Client: One aspartate on a target helix sits right against my nanobody's CDR1 and CDR2. The target is 2-dehydro-3-deoxy-D-gluconate 5-dehydrogenase from Alphaproteobacteria, possibly just one domain of it.

The target sequence is: MTYPAFDLTGKTALVTGGNSGIGLGMAEALARADADICIWGTNEQKNSLASEKLTRHGIKVLALQCDVAVETAVEDAFAKTLDALGQVDAWFCQCRCRRVGQVLR

The starting nanobody is: QVQLQESGGGLVQAGGSLRLSCAVSGITVSDAAMYWYRQAPGKQRELVAIIYRRGDLEYADSAKGRFTISRDNTKNTVYLQMDNLKPEDTAVYYCNAFIDRRDYWGQGTQVTVSS

Backbone model:
């Protein structure tokens, strides 16, 4: 049985919908554990404000505009996330995938 | 040994332009995600611009339409062209390279915009 460490130094978390609400709360918790954070959200103003809050924890923060319902936007945002942060160790999704993603598997 | 050296800062009147340079040694700039950050007195460091390894660009809201990040692989140098400068752009500007999951930082260059 593996106990997860609360120290996430050297780890990178992606939180979709991480610019407000529960998603931002999760991103802040991960940042307190020293994870680098990428958030995706559609609202650039909320993204900017969330990035400012997350940066206060002394970790690397990337906030990208991304509509997760659009496959090409997701592919582009994920490539940028990997390029800028090197890896994604955990992905937290706060929005439902498109119906197409559920059906087509 | 990865080293980044910023230059091109200085004093400029509002509405003016500056071009910052970040000379890089020890790595090839196209192998790294390259960033410009800035930090004004009493404020936390903020992202200004990114050029991704693939060449895609990203800008902070405060920089859009006024600043342009670019790189010159022949000179192994990253640039930040800053146009229509405003007093609120006054800060120390830092170049950052991210490669192999490690960050490398320059020492920064001061930009001061007078009204």
């Amino acid at each position: 049985m593996t106990y997860p460490a609360f120290d996430l130094t050297g780890k990178t978390a992606l939180v979709t919908g991480g610019n407000s609400g529960i998603g931002l709360g999760m991103a802040e918790a991960l940042a307190r554990a020293d994870a680098d954070i990428c958030i995706w959200g559609t609202n650039e103003q909320k993204n900017s404000l969330a990035s400012e809050k997350l940066t206060r924890h002394g970790i690397k923060v990337l906030a990208l505009q991304c509509d997760v319902a659009v496959e090409t936007a997701v592919e582009d945002a994920f490539a940028k996330t990997l390029d800028a942060l090197g890896q994604v160790d955990a992905w937290f999704c706060q929005c439902r995938c498109r119906r197409v993603g559920q059906v087509l598997r | 040994q990865v080293q980044l050296q910023e230059s091109g800062g200085g004093l400029v009147q509002a509405g003016g332009s500056l071009r910052l340079s970040c000379a890089v040694s020890g790595i090839t700039v196209s192998d790294a995600a390259m960033y410009w950050y800035r930090q004004a007195p009493g404020k936390q460091r903020e992202l200004v611009a990114i050029i991704y390894r693939r060449g895609d660009l990203e800008y902070a809201d405060s920089a859009k339409g006024r600043f342009t990040i670019s790189r010159d692989n022949t000179k192994n140098t990253v640039y930040l062209q800053m146009d229509n400068l405003k007093p609120e752009d006054t800060a120390v500007y830092y170049c950052n390279a991210f490669i192999d999951r490690r960050d490398y930082w320059g020492q920064g260059t001061q930009v001061t915009v007078s009204s």

Consultant: Numbering sequentially along each chain, not by an antibody scheme, that is target Asp83. It meets binder Ala33, Tyr52 and Arg53, while CDR3 reaches target Lys60 and the stretch from Ala84 to Gln87. Every structure and effect here is predicted; none comes from a binding measurement.

Client: Each step edits the parent sequence, meaning the best design so far. What about R53S in CDR2 with F98M in CDR3?

Consultant: The pair is expected to enhance affinity greatly and becomes the parent sequence. Ser53 trades arginine's salt bridge to target Asp83 for a hydrogen bond, keeping the backbone one. Phe98 lay against target Ala84, Leu85 and Gly86; flexible Met98 meets Lys60 and Leu85. Binder Ala33 also gains a backbone hydrogen bond to Asp83. Slimmer side chains may allow closer seating, though neither edit is isolated.

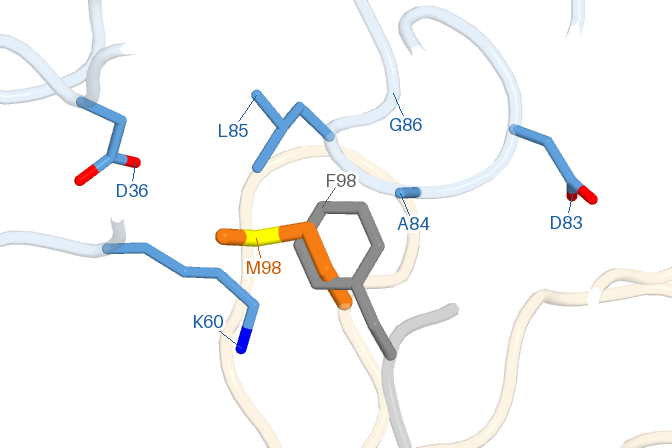
F98M near target Lys60, Ala84 and Leu85, with the old side chain gray, the new one orange and target residues blue. In every panel, a dashed line is a polar contact in that particular model; some don't hold up in repeat predictions, and the text doesn't count them.

Client: And Y35F in CDR1 with Y52R in CDR2?

Consultant: They are predicted to destabilize the complex severely, leaving no reliable placement. Phenylalanine lacks the hydroxyl available to Tyr35 for bonding to target Ala84's backbone. Arginine replaces a ring resting on target Lys80 and Asp83, and its charge may clash with that lysine.

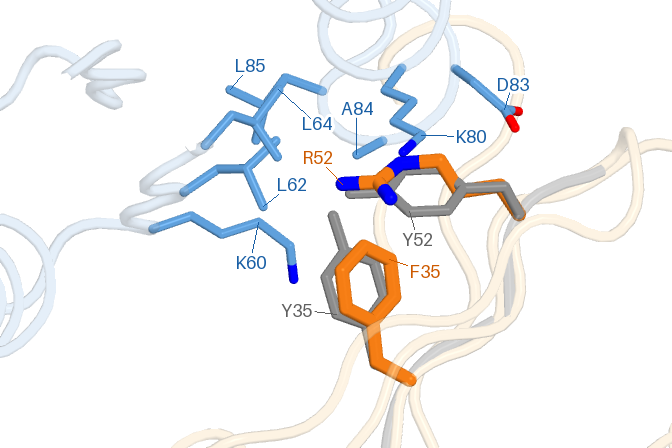
Y52R and Y35F overlaid near target Lys60, Lys80, Asp83 and Ala84.

Client: What do Y52V and, in CDR3, R101K do?

Consultant: A large reduction in affinity is expected, with the binding geometry uncertain. Valine is probably too short to cover target Lys80 and Asp83. Lysine keeps the charge of Arg101, which bonded to target Gln87 and Asp89, but offers fewer hydrogen-bond donors.

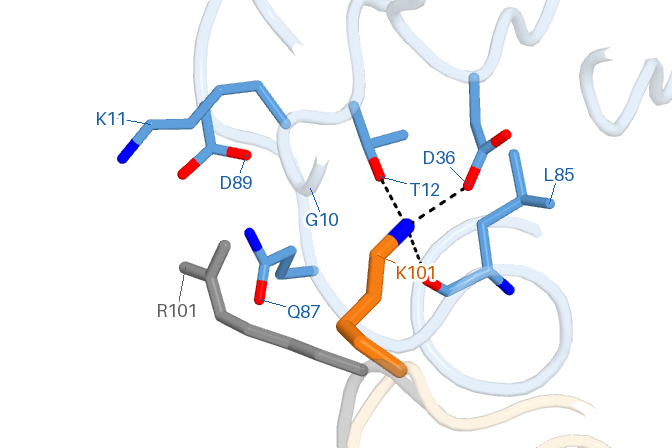
R101K near target Lys11, Gln87 and Asp89.

Client: How about E58K in CDR2 with R101N?

Consultant: This variant is predicted to destabilize the complex greatly and finds no convincing orientation. Glu58 only grazes target Leu62 to Leu64 here, but it paired with target Lys80 at the start, so reversing its charge may cause repulsion. Neutral Asn101 cannot form a salt bridge with target Asp89.

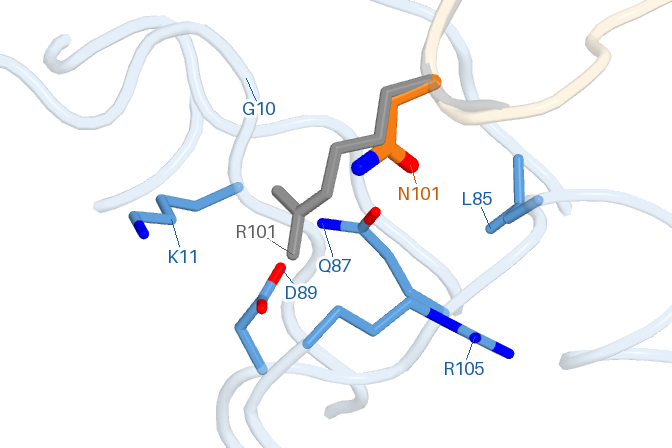
R101N overlaid near target Lys11, Gln87 and Asp89.

Client: And I50M in CDR2 with R101S?

Consultant: Together they are expected to reduce affinity. Met50 reaches target Ala84, whereas isoleucine only brushed Leu62. Ser101 bonds to target Gly86's backbone but gives up Gln87 and Asp89, and binder Ala33 loses its backbone bond to target Asp83. The gains apparently fail to cover the losses.

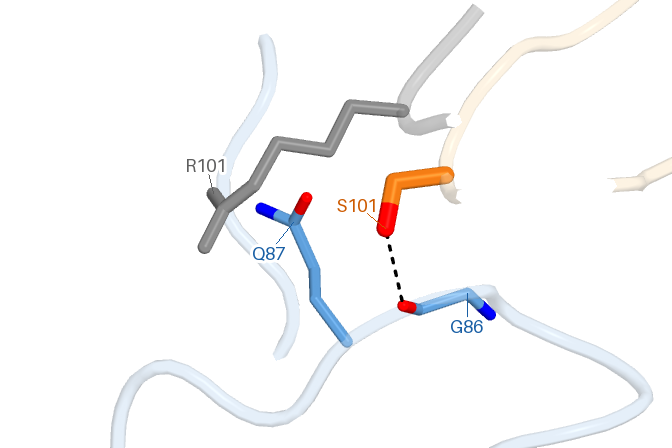
R101S beside target Gly86 and Gln87.

Client: What happens with A33Y in CDR1 and S53R?

Consultant: Strong destabilization of the complex is predicted, without a dependable structure. Ala33 sits tight against target Asp83 and Ala84, where a ring may not fit. The starting design accommodated Arg53, so I suspect the tyrosine more.

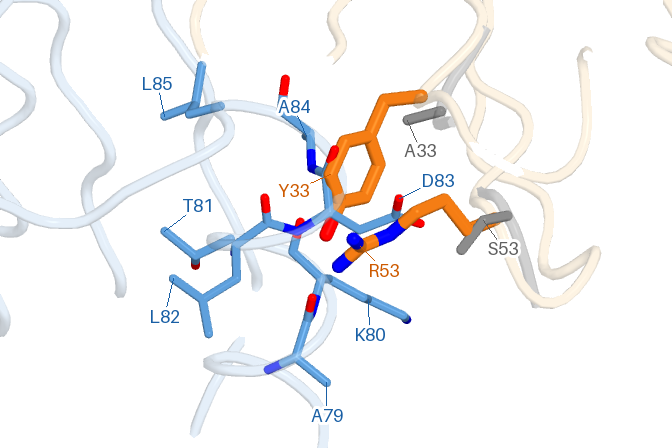
A33Y and S53R overlaid near target Lys80, Asp83 and Ala84.

Client: Then A33N with D56H in CDR2?

Consultant: These are expected to reduce affinity sharply, and the docking becomes unreliable. Asparagine may crowd alanine's niche. Histidine removes an acid uncomfortably near target Asp76, but also sacrifices its salt bridge to target Lys80.

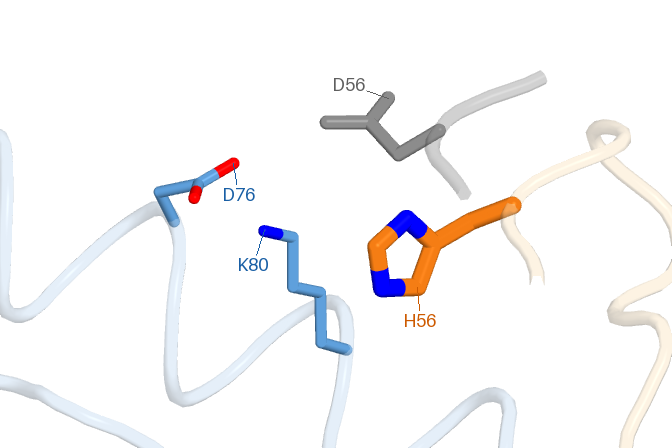
D56H near target Asp76 and Lys80.

Client: And A33N with S53R?

Consultant: That combination is predicted to destabilize the complex heavily, with no clear placement. Both edits enlarge side chains facing target Asp83, which suggests limited room there. The parent sequence is still the one from step one.

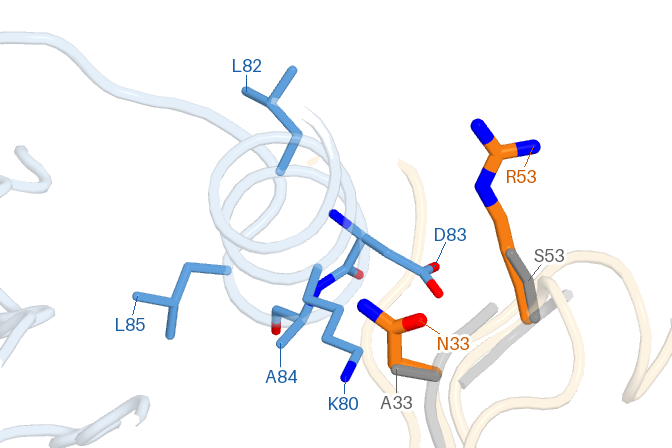
A33N and S53R overlaid near target Asp83 and Ala84.

Client: What about N96D and R101K, both in CDR3?

Consultant: They are expected to enhance affinity and are carried forward. Asp96 turns a hydrogen bond with target Lys60 into a salt bridge, a plausible source of the gain. Lys101 merely skims target Gly86 and Gln87, giving up the Asp89 pairing but escaping the like charge of target Lys11. Its acceptance here points to Val52 as step three's likelier problem.

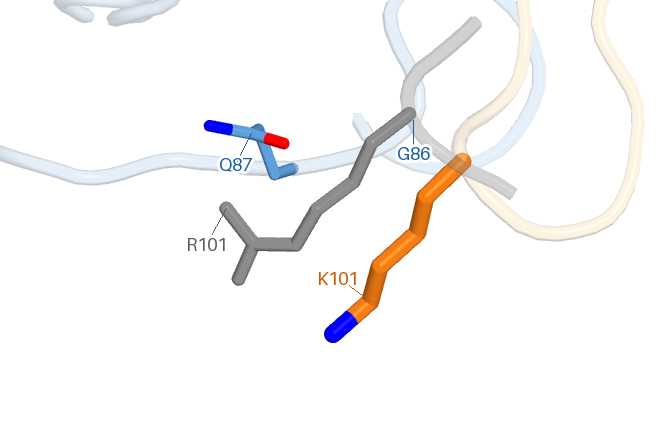
R101K beside target Gly86 and Gln87.

Client: How do Y52F and D96Y fare?

Consultant: The prediction is that they destabilize the complex. Phe52 still covers target Lys80 and Asp83 but loses Ala84. Tyr96 lies against target Lys60 without balancing its charge, and binder Tyr37 loses contact with that lysine.

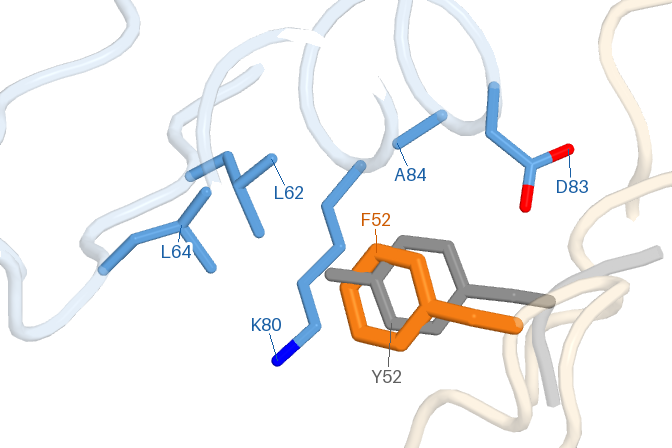
Y52F near target Lys80, Asp83 and Ala84.

Client: And S53R with D56E?

Consultant: Expect them to reduce affinity, going by the model. Arg53 regains its salt bridge to target Asp83, but the longer Glu56 loses the one to target Lys80 while staying near Asp76. Adding a charge pair is evidently no guarantee of a predicted gain.

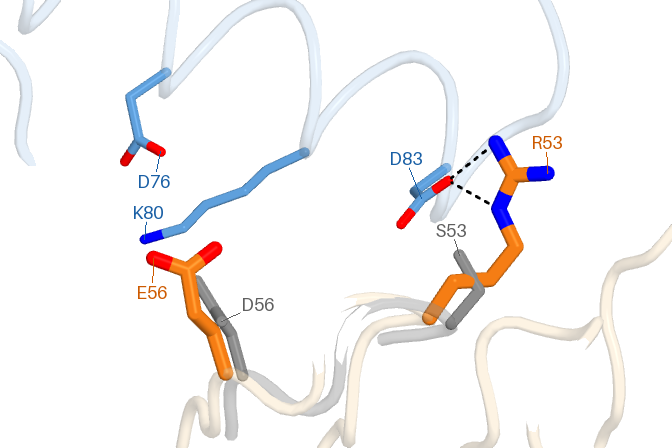
D56E and S53R near target Asp76, Lys80 and Asp83.

Client: What of Y35M with E58D?

Consultant: These are predicted to stabilize the complex substantially, giving a new parent sequence. Met35 makes only faint contact with target Lys60 and Ala84, losing tyrosine's hydrogen bond to the Ala84 backbone. Asp58 keeps the salt bridge to target Lys80 on a shorter side chain, while binder Asp56 loses its own. The contacts do not explain this gain.

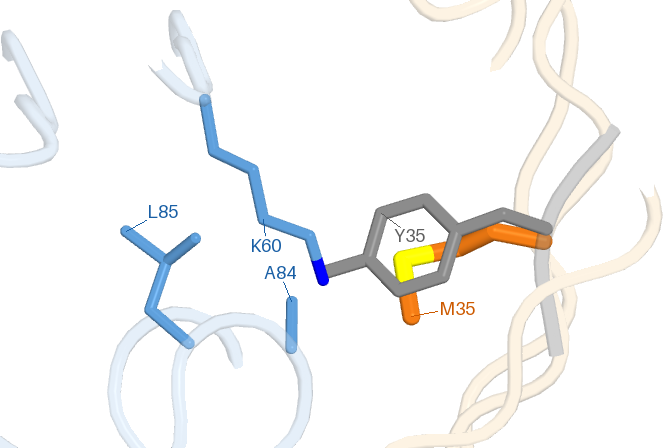
Y35M near target Lys60, Ala84 and Leu85.

Client: Now A33Y with K101R?

Consultant: The pair is expected to reduce affinity drastically, and no trustworthy arrangement emerges. Lys101 hardly reaches target Gly86, and earlier parents carried arginine there. Tyrosine crowding Ala33's spot against target Asp83 seems the likelier cause.

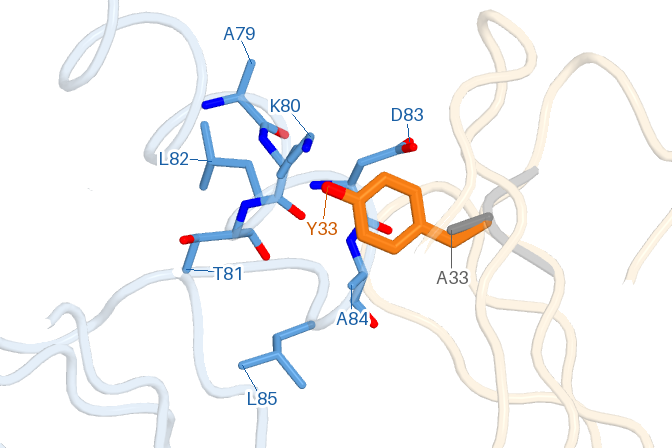
A33Y overlaid near target Lys80, Asp83 and Ala84.

Client: And D96N with K101R?

Consultant: Affinity is expected to stay about the same, so the parent sequence stands. Asn96 hydrogen-bonds to target Lys60 in place of the salt bridge, and Arg101 only brushes target Gly86 and Gln87. Step nine's edits thus look dispensable in this background, and Tyr33 looks more responsible for step thirteen.

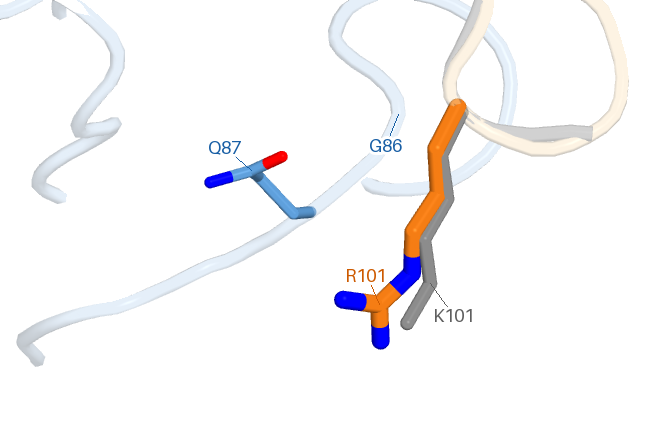
K101R beside target Gly86 and Gln87.

Client: What do D56G and D96Y do?

Consultant: They are predicted to destabilize the complex markedly. Gly56 has no side chain to rest on target Lys80, and Tyr96 trades the salt bridge to target Lys60 for a glancing touch. The nanobody shifts, taking its Ala33 off target Asp83 and its Tyr37 off Lys60. Weakening both lysine contacts together may explain the slip.

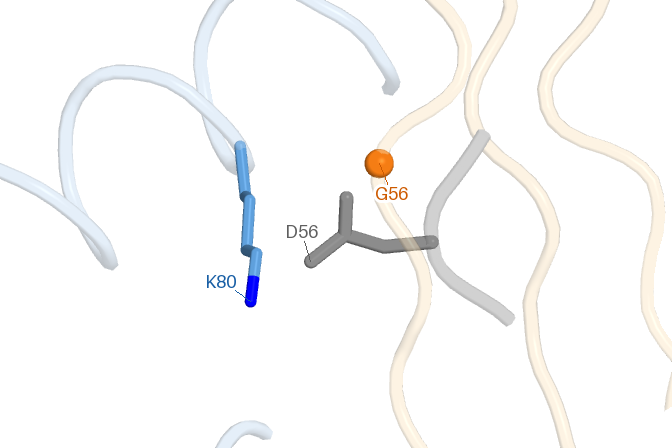
D56G near target Lys80.

Client: How about I50A with D56N?

Consultant: A steep reduction in affinity is expected. Asn56 replaces the repulsion from target Asp76 with a hydrogen bond and still touches Lys80. However, Ala50 loses the contact isoleucine makes with target Ala84 in this parent, and the binder again moves, with Ala33 leaving target Asp83. Lost hydrophobic support may outweigh the new bond.

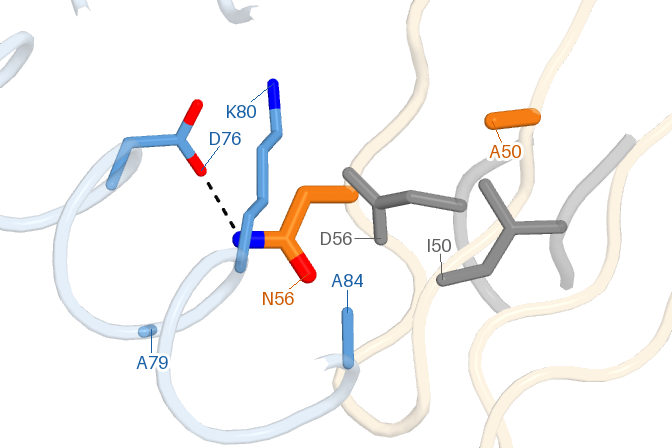
D56N and I50A near target Asp76, Lys80 and Ala84.

Client: And A33V with Y52F?

Consultant: They are predicted to destabilize the complex severely, leaving its geometry unresolved. Phe52 still covered target Lys80 and Asp83 in step ten, so branched valine crowding Asp83 is the stronger suspect.

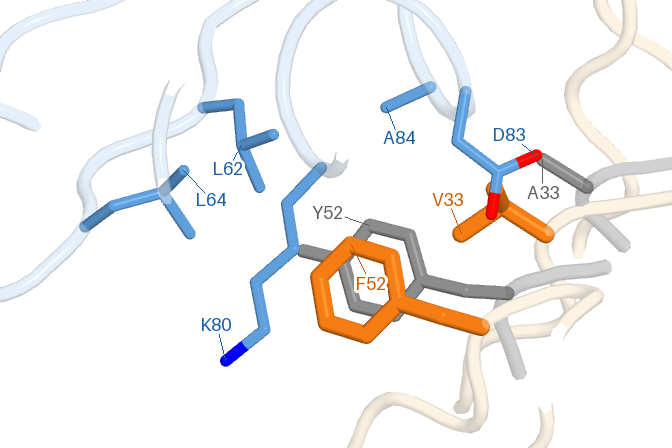
Y52F and A33V near target Lys80, Asp83 and Ala84.

Client: Which design comes out best?

Consultant: The one from step twelve, carrying Y35M, R53S, E58D, N96D, F98M and R101K. Its interface is confidently modelled, and it is expected to enhance affinity greatly over the start.

Its sequence is: QVQLQESGGGLVQAGGSLRLSCAVSGITVSDAAMMWYRQAPGKQRELVAIIYSRGDLDYADSAKGRFTISRDNTKNTVYLQMDNLKPEDTAVYYCDAMIDKRDYWGQGTQVTVSS

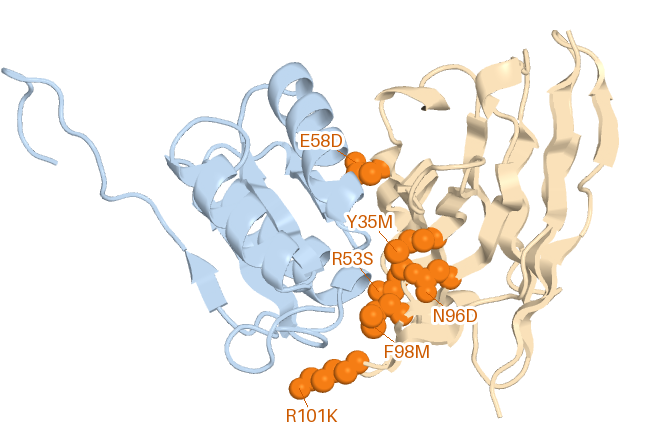
The final complex, with the target pale blue, the binder pale orange and side chains that differ from the start as orange spheres.

Client: So what does this target want from a binder?

Consultant: Around target Asp83, the predictions favor small side chains, Ala33 and a hydrogen-bonding Ser53, beside a Tyr52 ring that also covers target Lys80. They favor acids facing the target's lysines: Asp58 for Lys80, and Asp96 and Asp103 for Lys60, although asparagine can serve at binder position 96. Hydrophobic Ile50 and Met98 cover the patch from target Ala84 to Gly86, and binder Arg54 and Lys64 pair with target Asp76 and Glu44. Methionine is accommodated at binder position 35, and either lysine or arginine at 101.

On the binder, they argue against enlarging Ala33, restoring Arg53, replacing Tyr52, Ile50 or Asp56, putting tyrosine at 96, or placing positive charge near target Lys80. Since every edit came paired with another, these single-position preferences remain inferences.